# A helical minibinder for a DUF1905 protein

Let's begin with a tryptophan. It sits on a strand of our target, a DUF1905 domain-containing protein, and offers its broad indole ring to a helical minibinder of 73 residues.

Here is the target: MPDALYTFTAPLLRFAEKGEKTGWTYIVLPLAVTEALKPGRKTSFRVKGLLDAHPISQVALIPMGQQDDPDENWNGAFIMAINAGMRKAIGKEAGATLTVSLAVDDSPLVNSGDLMTCLADDPTALAFFESLTPGHQRYYSRWIDDAKTIETKTKRIAQAVQGFTMGLGYPEMIRYFKSRKG

And here is the starting binder: MDEEEERILFEFLQANFSEEELVSLFKFLGKKMGLGANEIEEAVKRFKKLSFSEKIKVLIRMIKYLEKKAESQ

Here is the predicted structure of the unmutated complex.
């Protein structure tokens, strides 16, 4: 059977300290939904589906544990971050309600074909990449293939390959290249 | 949370959050852990001095704490 989609509505919530202009935006997944997606699961897992009409994939849910929070309508063990790109795509801000349709995104990821083509020409980088867990390997592939332009995708491939030859893990690579842009 | 799950969450946070959003998440998680407002305010000063990746490592430790607390209840 193909993946079942579980549909629900949720208010778009924002957490920010008093006086702050920025914060972060999230939804709380109802317990019934996350139990249907992965019965008994208490740790992070990934989902795919729709926020309104906007497709999402490989979104990690943030586990919060079982919480009784008298300040909010907290009735779930997981939240989903709704980043600025998602908010722009759905045209909504905190206070709005989303229609959300989710399935578990638990299928093995295929590594980026473009990345693997470049690695075939660089034995040092390939060896480092192959030393990573499959999950870490797939994160580079997702990052590369999520690029919206060929120019950005090409840059991300080059950065990944350079990082591999330097022995940088993904967080170190991101930090390294962000510091070089200044 | 096992090692692979931790790495997946780490890289999701790194790819999808700005530094300001990481600070905001830190405050949120601190509140859920039961820290008082003054404790959080002081901890934020030190948190802001951490590198981007160090911030995420701290956030994951906080999430693991919350997971273990929930499991023991």
């Amino acid at each position: 059977m193909p993946d079942a989609l579980y549909t629900f509505t949720a208010p778009l919530l924002r957490f920010a300290e008093k006086g702050e202009k920025t914060g972060w935006t999230y939804i709380v997944l109802p317990l019934a939904v996350t139990e249907a997606l992965k019965p008994g699961r208490k740790t992070s897992f990934r989902v795919k589906g729709l926020l309104d009409a906007h497709p999402i994939s490989q979104v990690a849910l943030i586990p919060m544990g079982q919480q009784d929070d008298p300040d909010e309508n907290w009735n779930g063990a997981f939240i989903m971050a709704i980043n600025a790109g998602m908010r722009k795509a759905i045209g909504k801000e905190a206070g709005a309600t989303l229609t959300v349709s989710l399935a578990v995104d638990d299928s093995p990821l295929v590594n980026s074909g473009d990345l693997m083509t470049c690695l075939a020409d660089d034995p040092t980088a390939l060896a480092f990449f192959e030393s990573l867990t499959p999950g870490h390997q797939r994160y580079y592939s997702r990052w590369i293939d999520d690029a919206k332009t060929i120019e950005t995708k090409t840059k991300r491939i080059a950065q990944a390959v350079q990082g591999f030859t330097m022995g940088l893990g993904y967080p170190e690579m991101i930090r390294y290249f962000k510091s070089r842009k200044g | 949370m096992d090692e692979e799950e931790e790495r997946i969450l780490f890289e999701f946070l790194q790819a999808n959050f700005s530094e300001e959003e990481l600070v905001s998440l830190f405050k949120f998680l601190g509140k859920k852990m039961g820290l008082g407002a003054n404790e959080i305010e002081e901890a934020v000063k030190r948190f802001k001095k951490l590198s981007f990746s160090e911030k995420i490592k701290v956030l994951i430790r906080m999430i693991k704490y919350l997971e273990k607390k929930a499991e023991s209840q």

All the structures are computed, and so is every verdict on whether a change strengthens, weakens or maintains binding; nothing is measured.

Our tryptophan is target W24, and binder residues F17, S24, L25 and F28 gather around it. Elsewhere, the binder's helix 1 runs past target R46, V59 and Y139, and its helix 4 lies against target I62 and P63. Each step starts from the best design so far, which I'll call the current lead, and is compared with it.

## Either side of the binder's first loop

We start with two changes in helix 1, F12I and N16L, and the pair is predicted to be damaging. In the current lead, binder F12 rests on target V59 and A60, while binder N16 only grazes target N83. The variant cannot be placed reliably on the target. Isoleucine may cover that nonpolar patch less well than a ring does, but we can't separate the two changes. Neither is kept.

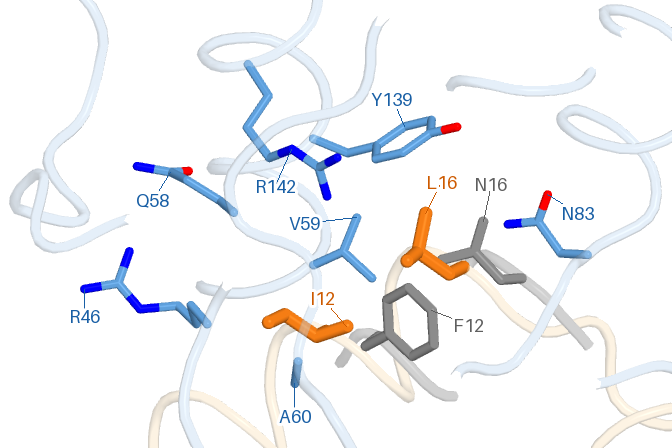
F12I and N16L near target V59, A60 and N83, with old side chains in gray, new ones in orange and target residues in blue. Here and below, any dashes link polar atoms that lie close in one sampled model; the text counts only contacts that most of the models share.

Next comes E21H, early in helix 2, and this too is predicted to be damaging. The glutamate merely brushes target G23 and W24, and the histidine variant has no dependable position. Such faint contacts don't explain the loss. We stay with the starting design.

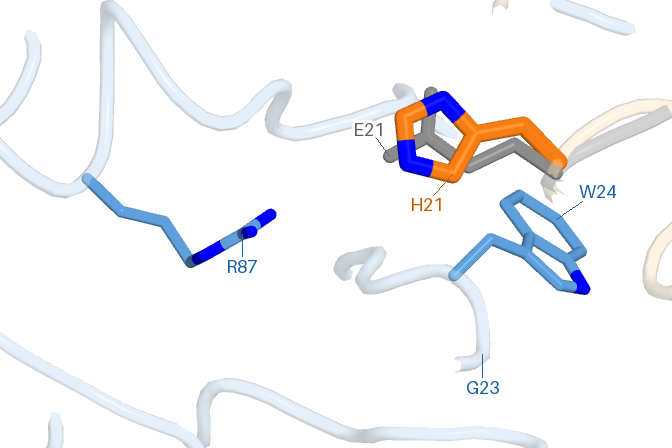
E21H, laid onto the earlier design's pose, beside target G23, W24 and R87.

## The faces of helices 2 and 4

Now take K27R in helix 2 together with S53F in helix 4. The combination is predicted to be strongly advantageous. Binder K27 lies against target F15 and E17 and forms a salt bridge with target E20. Arginine keeps that bridge and lies along both glutamates. At binder position 53, a hydrogen bond to target R175 gives way to a ring resting on target Y139.

Further off, binder N16 and F17 engage target N83, and binder E21 gains a hydrogen bond to the backbone of target A84. This step alone can't divide the credit, and both changes go into the current lead.

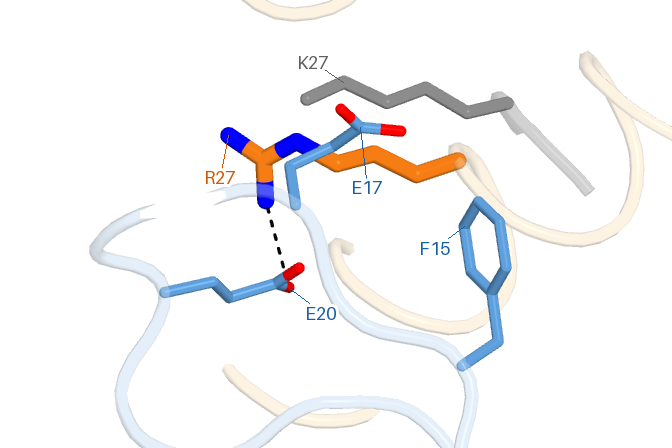
K27R beside target F15, E17 and E20.

R27K puts the lysine back while leaving binder F53 in place, and it is predicted to be severely damaging. Lysine still bridges to target E20, but leans on target F15 in place of E17. Binder F17 loses target N83, and binder E20 and E21 lose their hydrogen bonds to target T22 and A84. So the arginine itself matters, and positive charge alone isn't enough. Its broad guanidinium group may fit this acidic loop in a way that helps seat the whole helix. We keep the arginine.

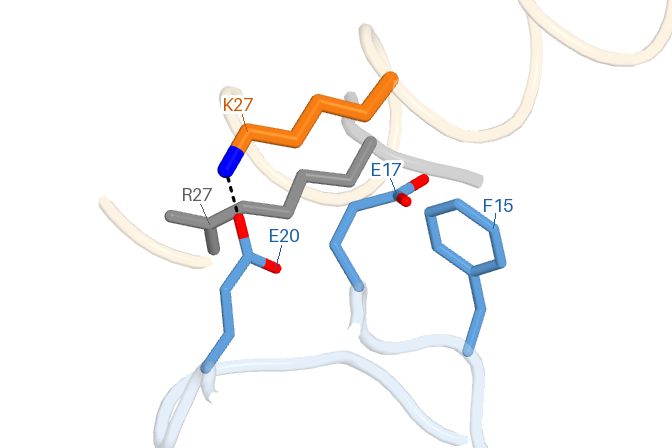
R27K with target F15, E17 and E20.

What about L25A, also in helix 2? The prediction is that it's damaging. Alanine still touches target W24, as leucine does, but binder F28 loses target W74, binder K32 loses its salt bridge to target D69, and binder E67 leaves target P63. A methyl group probably fills the space beside the indole too poorly to support the surrounding packing. The leucine stays.

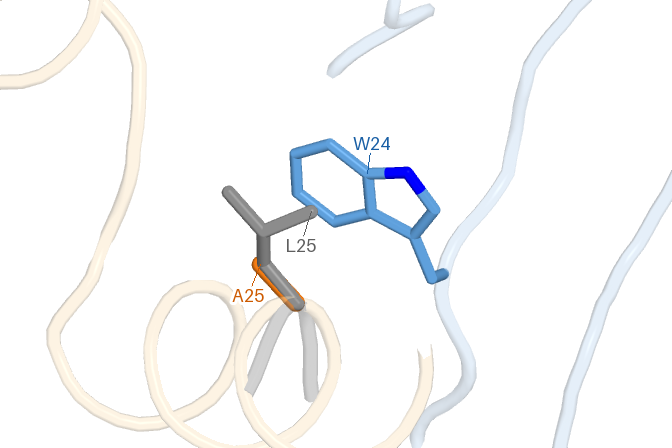
L25A next to target W24.

The following step pairs Q14T in helix 1 with F53E in helix 4, and comes out as heavily damaging in the prediction. Threonine touches target Y139 just as glutamine does. The new glutamate, though, finds no lasting partner where the phenylalanine meets that same tyrosine, and the recently gained contacts with target N83 and A84 disappear. Trading a ring for a charge is a plausible cause, although the threonine could contribute. Both are dropped.

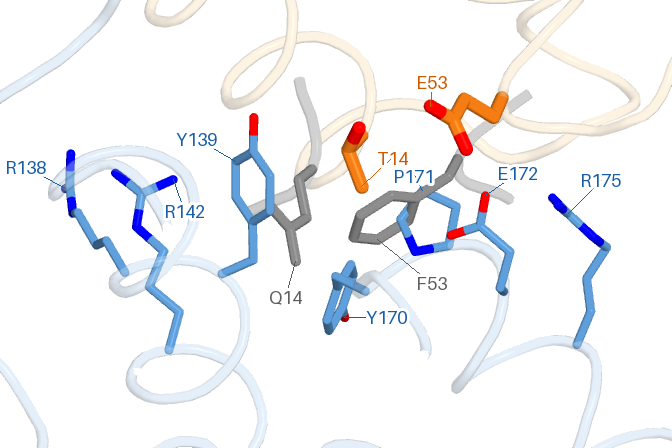
Q14T and F53E among target R138, Y139, Y170, P171 and R175.

## Helix 1 and the patch around the tryptophan

E11D shortens an acidic side chain in helix 1 by one carbon, and is predicted to be advantageous. The glutamate forms a salt bridge with target R138, whereas the aspartate sits against target L109. Binder R7 now reaches L109 too, and binder E5 exchanges its links to target R41 and T43 for packing on target S44 and a hydrogen bond to its backbone. Notice that the design improves even as salt bridges go. Perhaps the shorter side chain lets the helix settle more comfortably. D11 joins the current lead.

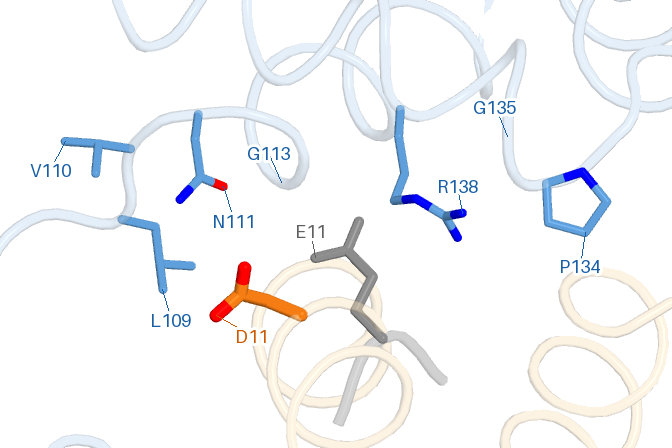
E11D near target L109, P134, G135 and R138.

Next door, F10Y adds a hydroxyl group, a change predicted to be damaging. Binder F10 has no consistent partner at this stage, and tyrosine finds one in target Y139. Meanwhile, binder E5 stops packing against target S44, and binder R7 leaves target L109. The new contact may come at the expense of the helix's fit, so we retain phenylalanine.

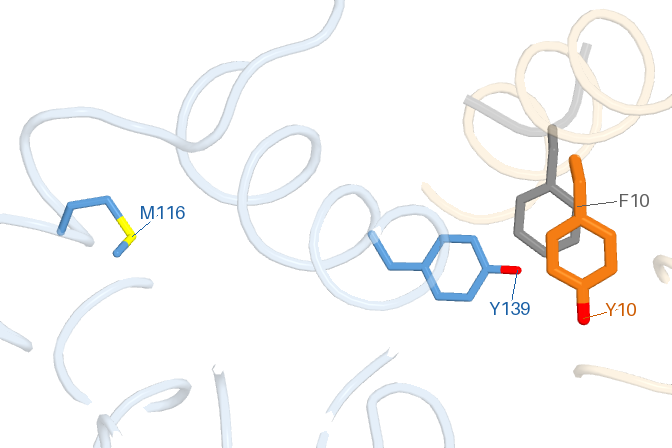
F10Y with target M116 and Y139.

Then we have R7E in helix 1 with E21M in helix 2. Together they are predicted to be severely damaging. Where binder R7 touches target L109, glutamate hydrogen-bonds to target T133 and H136 and rests on G135. Methionine gives up binder E21's bond to the target A84 backbone and only skims target T22, G23 and W24. Binder E5 and L9 also come away from target S44. Either change could be responsible, and neither goes forward.

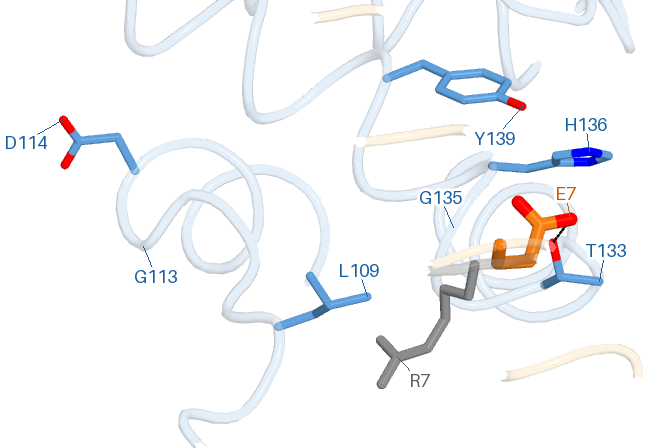
R7E near target L109, T133, G135 and H136.

For D11Y in helix 1 with F28G in helix 2, the predicted effect is also very damaging. Binder D11 touches target L109, and binder F28 nestles among target F15, W24, Y26, M64, W74 and I79. No trustworthy arrangement emerges for the variant. Glycine would leave that hydrophobic pocket empty and tends to loosen helices, but the bulky tyrosine may do harm of its own. The current lead stands.

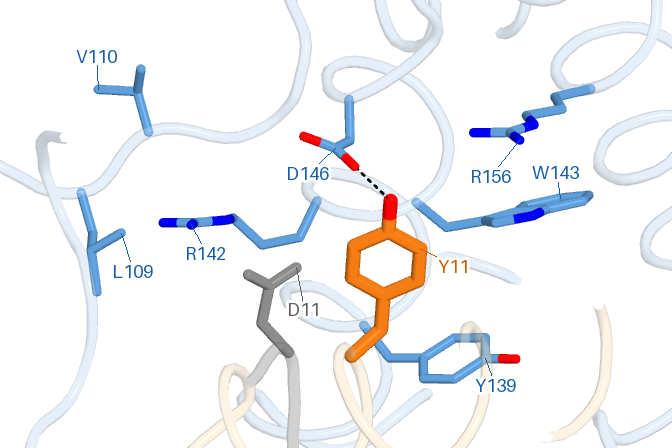
D11Y with target L109, V110, Y139 and R142.

L29W and K31L, both in helix 2, are jointly predicted to be strongly damaging. Binder L29 contacts target M64, whereas tryptophan reaches target I62 and I79. Leucine at binder position 31 keeps the lysine's contact with target F15. The binder shifts as a whole, and its E5 and R7 lose target S44 and L109, respectively. One reading is that the large indole fits only by displacing the binder, though this step doesn't isolate it. We discard the pair.

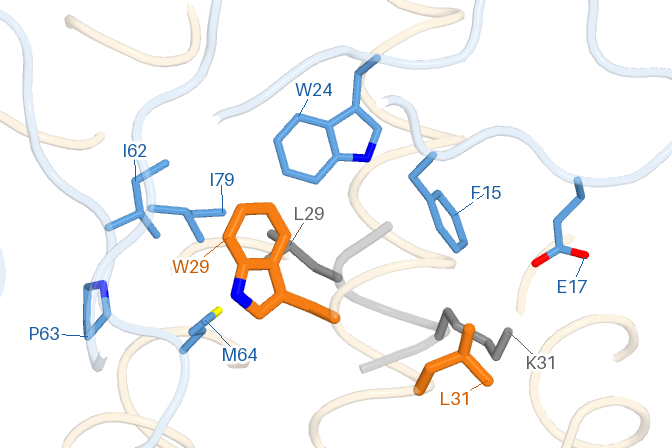
L29W and K31L among target F15, I62, M64 and I79.

Combine F28I in helix 2 with F53Y in helix 4, and the result is predicted to be severely damaging. Binder F28 occupies the pocket by target W24, while binder F53 has no persistent contact in this model of the current lead. The variant's placement is too uncertain to give new contacts. Both replacements of F28 fare badly, which suggests that the pocket prefers an aromatic ring, but each comes with a second change. Both phenylalanines remain.

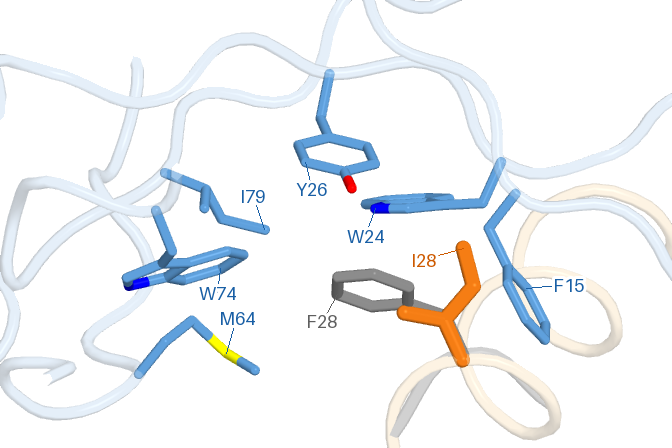
F28I, laid onto the earlier design's pose, amid target F15, W24, Y26, M64, W74 and I79.

## The early turns of helices 1 and 2

R7S, on its own in helix 1, is predicted to be damaging. Arginine's contact with target L109 is replaced by serine's with target P134, and the binder moves. Binder F12 gains target I62, but binder E5 and L9 lose target S44. The long arginine may help hold this end of the helix in position, and we keep it.

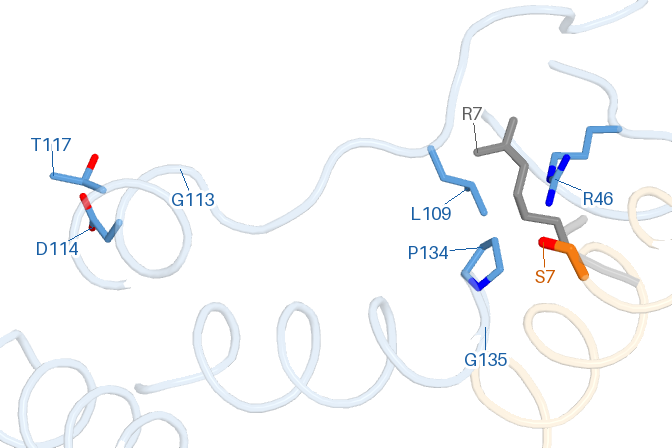
R7S near target L109, P134 and G135.

Over in helix 2, S24N is predicted to be highly damaging. Both side chains lie against target G23 and W24. Serine, however, also hydrogen-bonds to target E20 and the backbone of target G23, and asparagine makes neither bond. Being polar is evidently not sufficient: the spot seems to call for the short reach of a hydroxyl group. Serine stays.

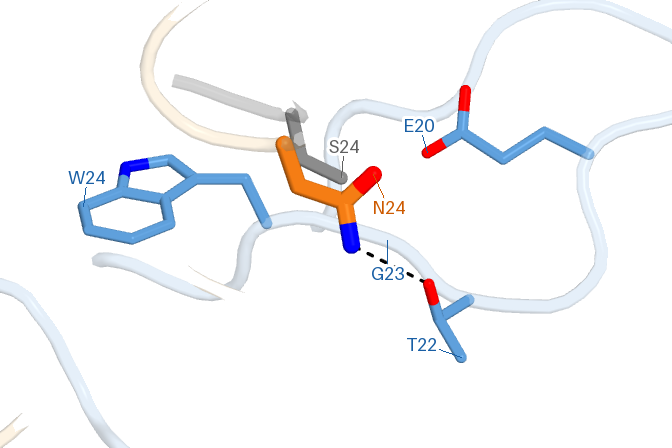
S24N beside target E20, T22, G23 and W24.

Now R7E appears alone, and the charge reversal is predicted to be damaging. Like serine, glutamate touches target P134 in place of L109. At a distance, binder F17 loses target N83 and binder E21 loses target A84. Since a neutral replacement also does worse, charge repulsion is unlikely to be the whole story, and arginine's length may count too. The change is set aside.

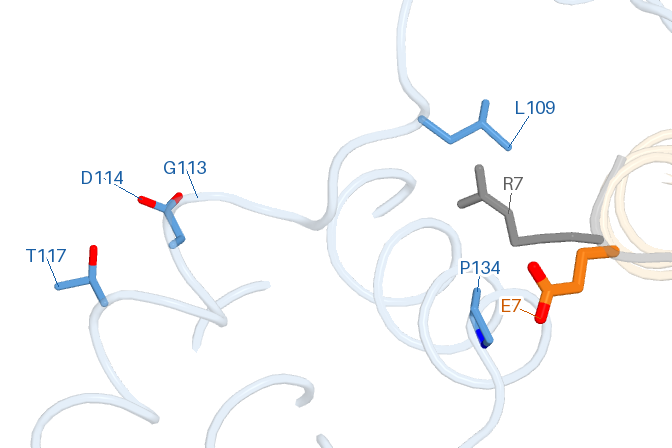
R7E with target L109, D114 and P134.

Its earlier companion, E21M, is predicted to be severely damaging by itself. Methionine rests on target T22 but lacks the carboxylate that bonds to the target A84 backbone. Binder N16 and F17 also lose their links to target N83. That bond may anchor the start of helix 2. Yet histidine does worse even before the bond appears, so glutamate's charge or shape may matter more generally. We hold on to E21.

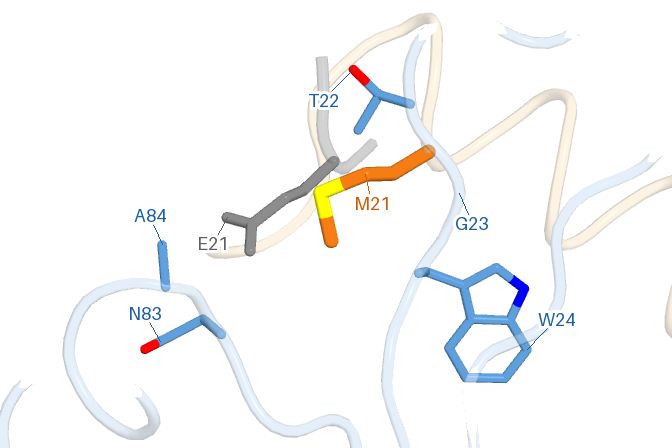
E21M near target T22, W24, N83 and A84.

L25F puts a ring into helix 2, and it is predicted to be advantageous. Phenylalanine keeps leucine's contact with target W24 and extends to target I62. Recall that alanine here does worse than leucine. The three residues together suggest that this position rewards fuller coverage of the nonpolar surface beside the tryptophan. F25 enters the current lead.

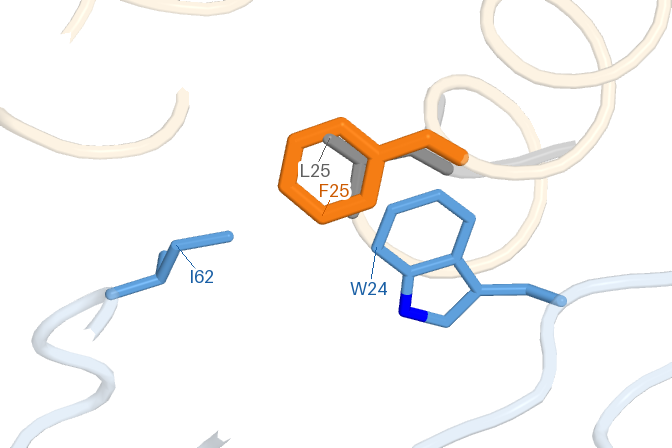
L25F with target W24 and I62.

## The interface as a whole

That gives us the best design of the run, which carries E11D, L25F, K27R and S53F: MDEEEERILFDFLQANFSEEELVSFFRFLGKKMGLGANEIEEAVKRFKKLSFFEKIKVLIRMIKYLEKKAESQ

Taken together, these changes are predicted to be strongly advantageous over the start, and the interface is modelled with confidence. In this model, binder D11 touches target L109 and also forms salt bridges with target R138 and R142, while binder F53 lies against target Y139, Y170 and P171. Contacts at both positions vary between models, so treat those details with some caution.

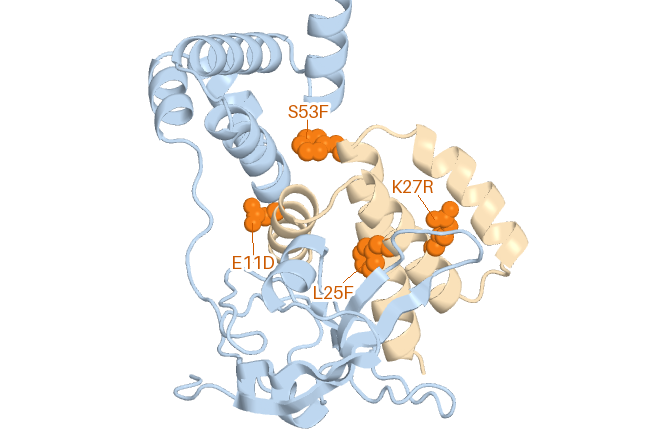
The whole final complex, with the target in pale blue, the binder in pale orange and side chains that differ from the start as orange spheres.

So what does this target want? Around its W24, the predictions favor aromatic side chains on the binder: F25, which is tested singly, and F28, where the evidence comes from paired changes. Beside them, they favor specific polar groups: arginine at binder position 27 for target E17 and E20, serine at 24 for target E20 and the G23 backbone, and glutamate at 21 for the target A84 backbone.

Along the binder's helix 1, they favor a long arginine at 7, phenylalanine over tyrosine at 10, and the shorter acid, aspartate, at 11. Phenylalanines at binder positions 12 and 53 appear to suit the target surfaces at V59 and Y139, though neither is judged alone.

The predictions advise against shrinking the side chains that cover the tryptophan and, more tentatively, against extra bulk at binder position 29. They also warn against assuming that similar residues are interchangeable, since lysine at 27 and asparagine at 24 both carry a large predicted cost. And when a change gains a contact, check what it loses elsewhere, because the favored designs keep the packing around target W24 together with the hydrogen bonds at its edge.